The starting design is a 66-residue minibinder that rests two helices against its target, Archease.

Target sequence: MPYEYIEHTADLGFRVYGETLKELFESAIEAVMESMVERKGSSEKKEMEYSDIADTYEDLLVDLLSEIIFQVEVENKVFVDWNVEINDKRIDAQLVYEEFDPRIHNLKLEIKSVTYHNLKIRKEGKYYIAEIVCDI

Starting design: HKTIFEQYVDRVKSATFLIELHYGIKMRKAKKNGGSLEAVFEDFVEYYASVMERLANETLDKLRAQ

The binder's first helix supplies most of the interface. In its middle, Leu18, Ile19 and His22 cover a patch formed by the target's Phe70, Glu73 and Val74. To one side, binder residues Ser14 and Phe17 meet the target's Glu110 and Lys112. To the other, the binder's Arg28, Lys29 and Lys32 face an acidic cluster of target residues, Asp52, Asp55 and Asp63. The second helix adds Tyr47, Val51 and Arg54 around the target's Val74 and Glu75.

All structures and effects here are computed rather than measured, with each outcome resting on how a prediction model rates the interface.

Round 1 tests Y47H in the second helix, and the calculation disfavors it. The binder's Tyr47 lies against the target's Phe70, Val74 and Glu75 and hydrogen bonds to Glu75. Histidine keeps that bond and the Phe70 contact but gives up the remaining packing. The smaller ring probably covers too little of this surface, even though the binder's Ile19 now reaches Phe70. Tyrosine stays.

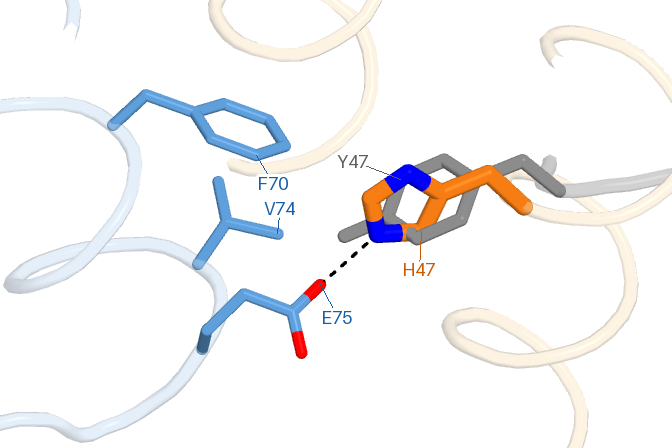
Y47H beside the target's Phe70, Val74 and Glu75, with the old side chain in gray, the new one in orange and target residues in blue. Throughout, dashed lines are the polar contacts of just the one model drawn; the text follows the consensus of the predictions, so the two can differ.

Round 2, R28G, leaves the prediction essentially unchanged. The binder's Arg28 forms a salt bridge with the target's Asp63, while glycine makes no lasting contact. The bridge appears dispensable, perhaps because the binder's Lys29 also pairs with Asp63. The mutation is not kept.

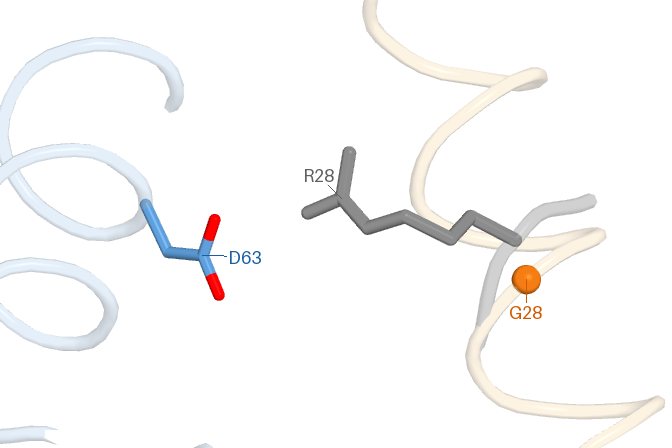
R28G and the target's Asp63.

In round 3, F17H brings a predicted gain. The binder's Phe17 leans on Lys112, in a strand of the target. Histidine preserves that contact and adds a hydrogen bond to the backbone of Lys112. The likely advantage is a ring that can both pack and engage a polar group, which phenylalanine cannot do. This variant becomes the best design so far.

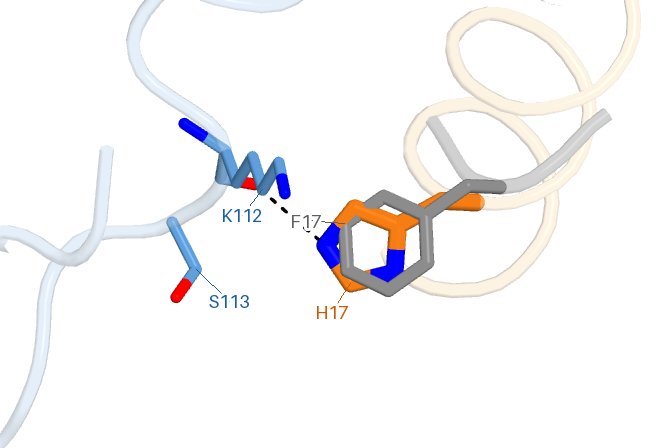
F17H next to target residues Lys112 and Ser113.

Round 4 makes I19L on that design and is computed to be unfavorable. The binder's Ile19 sits against the target's Val74, whereas leucine contacts the target's Phe70 instead. These side chains have the same size but branch at different points, so the result suggests that shape matters here as well as hydrophobicity. Isoleucine is retained.

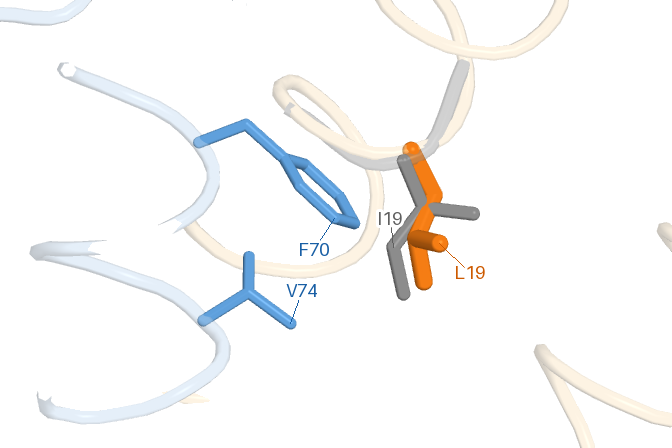
I19L with the target's Phe70 and Val74.

L21T, in round 5, is a predicted loss. The binder's Leu21 only grazes the target's Lys112 and Ser113, and threonine has no consistent contact, although the binder's His22 gains a hydrogen bond to the target's Glu67. The contacts explain little here. Leucine, which stays, may offer some loose cover for the target's strand.

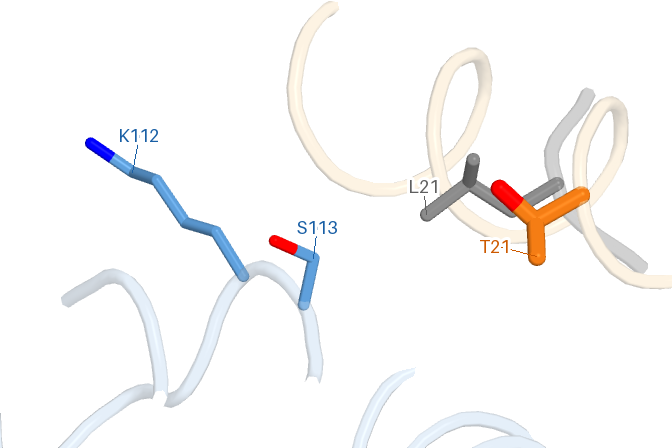
L21T near Lys112 and Ser113 of the target.

Round 6 introduces K29M, which the calculation strongly disfavors. The binder's Lys29 forms salt bridges with the target's Asp52 and Asp63 and hydrogen bonds to the target backbone at Ile53. Methionine has a similar length but no charge, and merely rests against Asp52 and Ile53.

Contacts shift elsewhere too. The binder's Leu18, His22 and Ile25 pick up the target's Ile69, Glu67 and Asp63, respectively, while the binder's His17 and Ile19 lose hold of the target's Lys112 and Val74. The lysine may therefore help position the whole helix, and it remains in place.

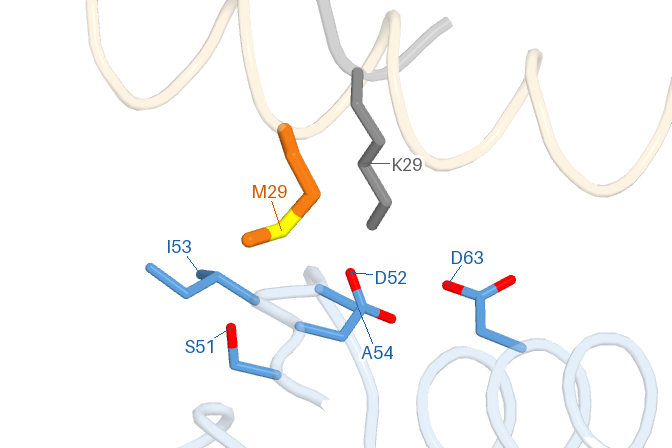
K29M among target residues Asp52, Ile53 and Asp63.

Round 7 tries L21A and is computed to be unfavorable. Like threonine, alanine loses leucine's faint contact with the target's Lys112 and Ser113. Alanine suits helices well, so poor helix formation is unlikely to account for both results. Lost hydrophobic bulk is a more plausible common cause, though the contacts do not establish it. The binder keeps Leu21.

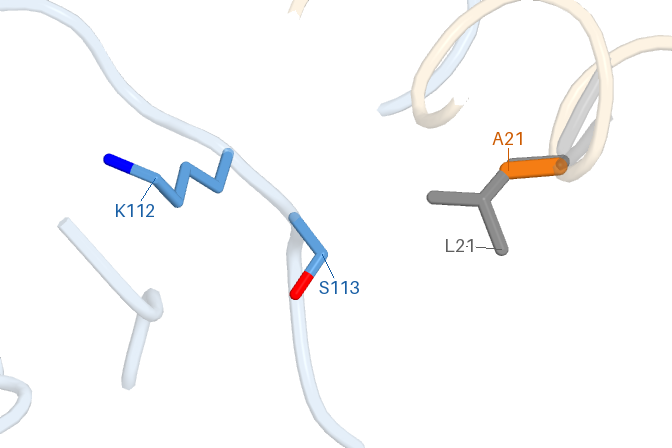
L21A alongside the target's Lys112 and Ser113.

With K29H, round 8 yields a predicted loss. Histidine hydrogen bonds to the target's Asp52 and Asp63, but lysine's salt bridges are gone, along with its bond to the target backbone at Ile53. A shorter, mostly neutral side chain seems to be an incomplete substitute between these carboxylates, and the mutation is dropped.

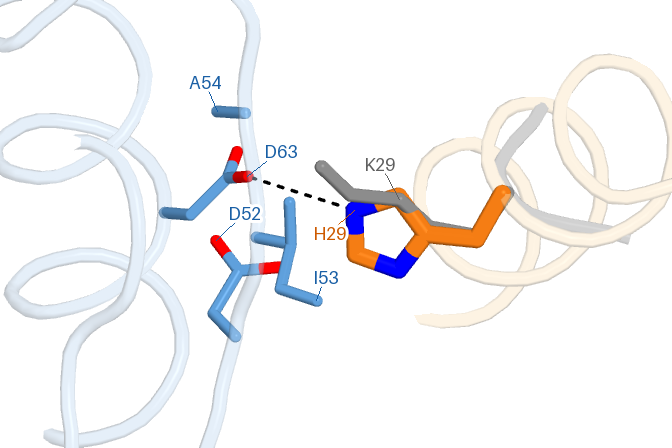
K29H with Asp52, Ile53 and Asp63 of the target.

Round 9 turns to R54K, which is computed to be neutral. The binder's Arg54 makes a salt bridge with the target's Glu75 and a hydrogen bond to the target backbone at Val74. Lysine makes neither and just brushes the target's Asn76. Those interactions apparently add little, as often happens when water competes for polar groups. Arginine carries on.

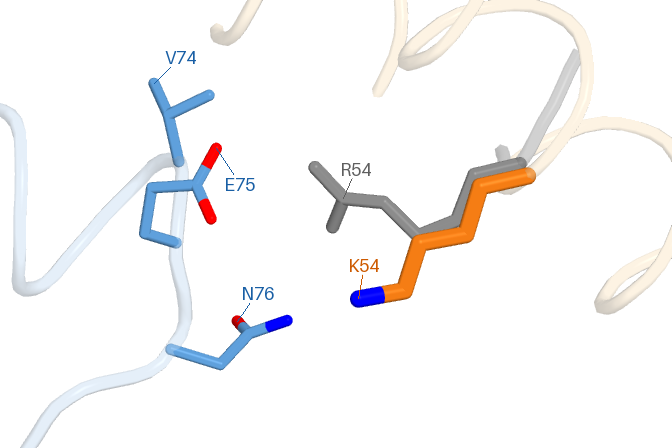
R54K near target residues Val74, Glu75 and Asn76.

Round 10, N33Y, is favored by the calculation. The binder's Asn33 has no persistent contact with the target, but tyrosine reaches the target's Ile53 and settles against it. The large ring probably extends the interface by covering a hydrophobic side chain beside the acidic cluster. N33Y joins F17H in the best design so far.

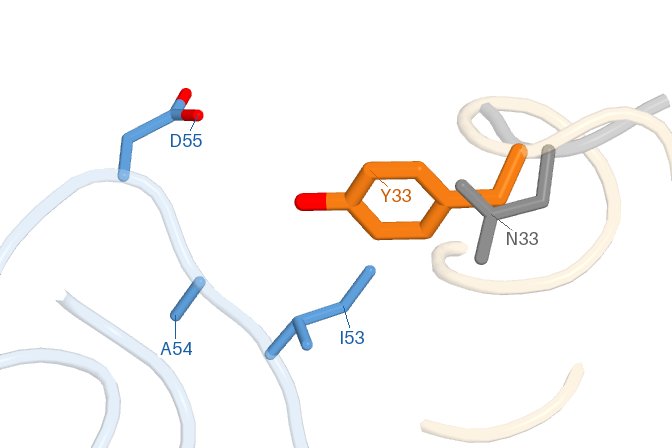
N33Y beside the target's Ile53, Ala54 and Asp55.

In round 11, I19K produces a large predicted loss. With isoleucine, this binder position contacts the target's Val74. With lysine, the model cannot place the binder reliably, so there are no new contacts to interpret. A reasonable guess is that a charge is costly to bury against the target's Phe70 and Val74. The mutation is discarded.

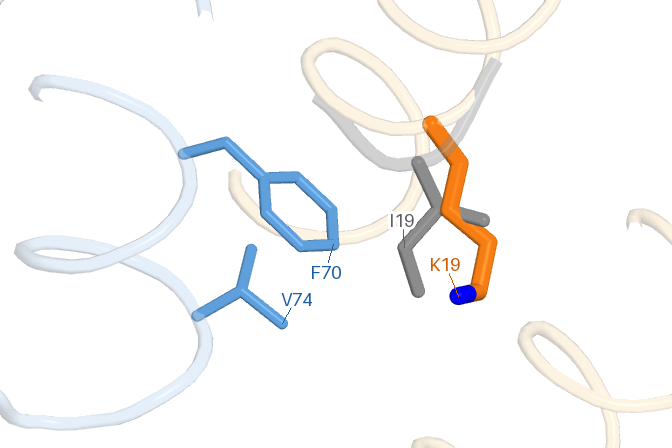
I19K and target residues Phe70 and Val74.

Round 12 tests K29D, and the result is computed to be strongly unfavorable. Where lysine paired with the target's Asp52 and Asp63, aspartate puts a negative charge close to Asp52, probably turning attraction into repulsion. The binder's Arg28 picks up a salt bridge to Asp63 in this model, as seen in the starting design, but that does not compensate. Lysine stays.

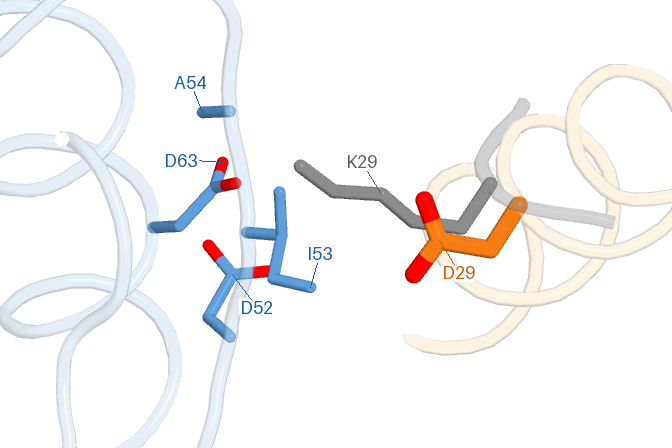
K29D facing the target's Asp52, Ile53 and Asp63.

L18H, in round 13, is a predicted gain. The binder's Leu18 lies against the target's Glu73 and Val74. Histidine holds on to those contacts, also meets the target's Lys112, and hydrogen bonds to the target's Glu110. This spot borders both hydrophobic and charged residues, which may be why a polar ring suits it. The best design so far now carries L18H along with F17H and N33Y.

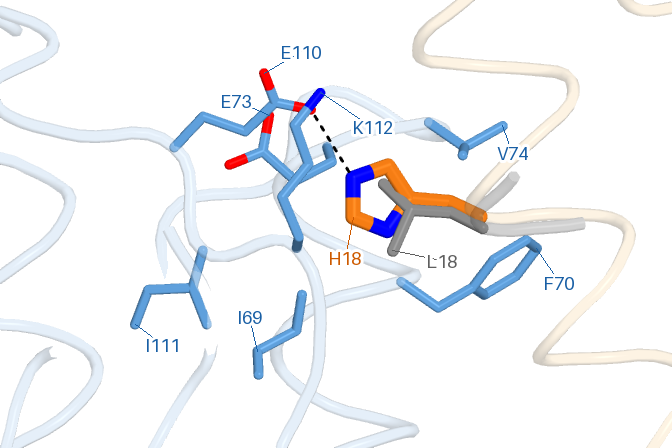
L18H among target residues Glu73, Val74, Glu110 and Lys112.

Round 14 makes K29T, which is disfavored by the calculation. Threonine scarcely reaches the target's Asp52 and replaces none of lysine's bonds to the target's Asp52, Asp63 and Ile53. As with the other substitutions here, losing a positive charge on a long side chain is the likely cost. The mutation is set aside.

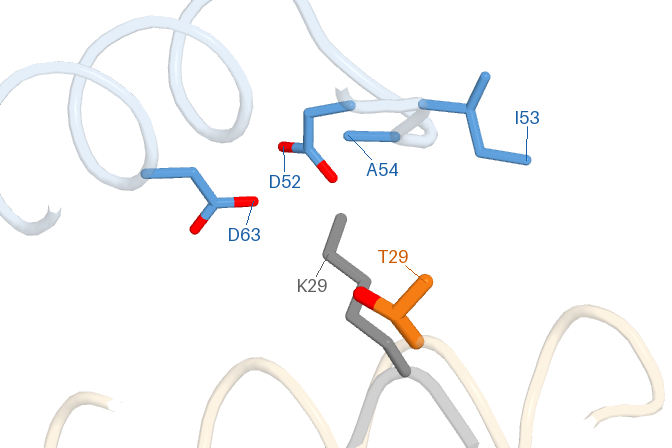
K29T near Asp52, Ile53 and Asp63 of the target.

Round 15, K32R, makes no appreciable difference to the prediction. Lysine and arginine each form a salt bridge with the target's Asp55, so either positive group seems to serve. The binder keeps Lys32.

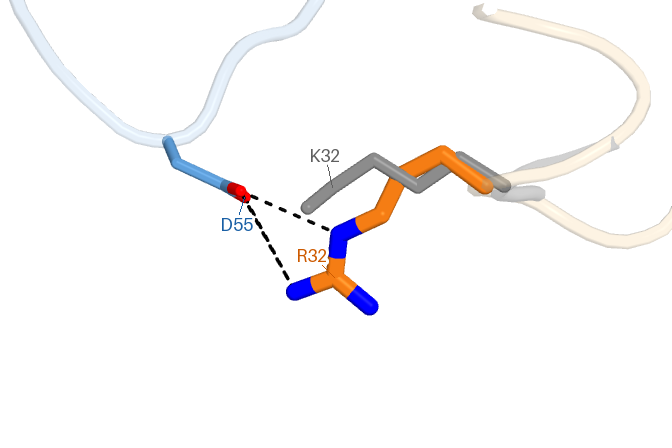
K32R with the target's Asp55.

In round 16, the calculation neither favors nor disfavors A15L. The binder's Ala15 is only in glancing contact with the target's Val74, and leucine packs against it more fully. Meanwhile the binder's Arg11 gains a hydrogen bond to the target backbone at Glu73, and the binder's Arg54 loses its bond to the backbone at Val74. These changes may cancel out, and alanine is retained.

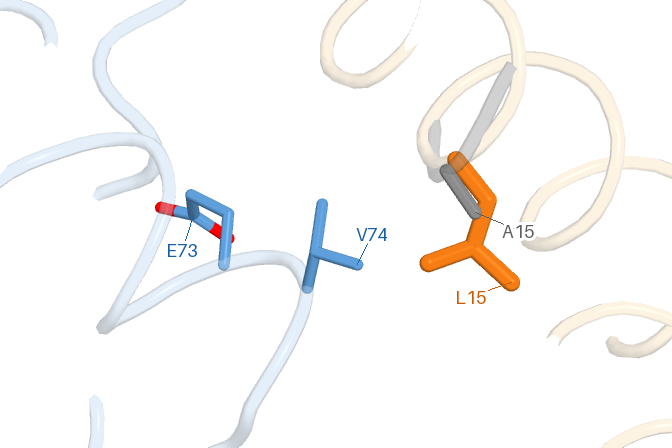
A15L next to the target's Glu73 and Val74.

Round 17 tests S14R, which is computed to be about level with the best design so far. The binder's Ser14 hydrogen bonds to the target's Glu110. Arginine lies along Glu110 and forms salt bridges with it and with the target's Glu73. The cost of immobilizing a flexible side chain and stripping away its water may offset the added contacts. Serine stays.

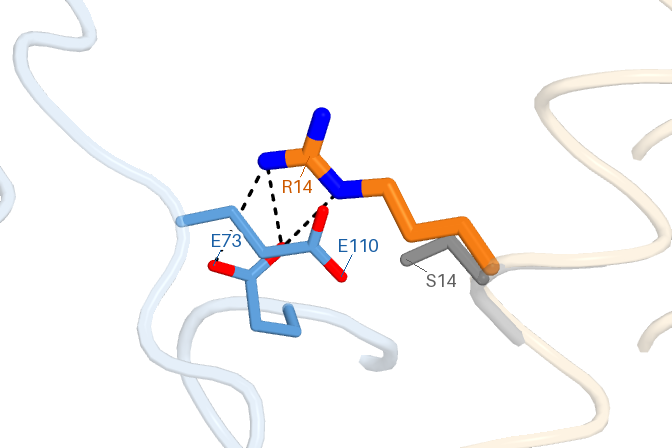
S14R beside target residues Glu73 and Glu110.

The best design overall is the one from round 13, combining F17H, L18H and N33Y. It shows a large predicted gain over the starting design, and its interface is modelled with confidence.

Final design: HKTIFEQYVDRVKSATHHIELHYGIKMRKAKKYGGSLEAVFEDFVEYYASVMERLANETLDKLRAQ

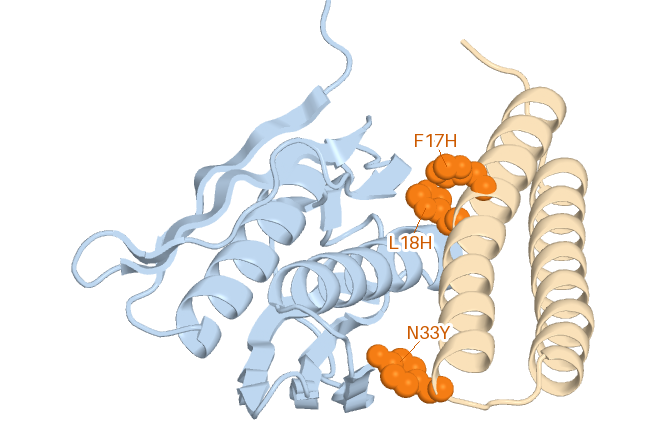
The whole final complex, with Archease in pale blue, the binder in pale orange, and the side chains from F17H, L18H and N33Y as orange spheres.

Against this face of Archease, the predictions favor a binder that engages the acidic cluster, the hydrophobic patch and the neighboring strand together. At the acidic cluster, they favor lysine at binder position 29, linking the target's Asp52, Asp63 and Ile53 backbone. Histidine and threonine there are predicted losses, and methionine and aspartate are large ones. Nearby, tyrosine at binder position 33 is favored and covers the target's Ile53.

Over the target's Phe70 and Val74, the calculation prefers isoleucine at binder position 19 and tyrosine at 47. Toward the target's Glu110 and Lys112, it prefers histidines at binder positions 17 and 18, where each can pack and hydrogen bond at once. Leucine is preferred at binder position 21 despite its light contact. The polar contacts at binder positions 14, 28, 32 and 54 are more forgiving, at least for the substitutions tried, and extra salt bridges do not guarantee a predicted gain.

The predictions argue against shrinking the binder's Leu21 or Tyr47 and against changing the branching of its Ile19. They argue most strongly against putting lysine at binder position 19, or removing or reversing the positive charge at position 29.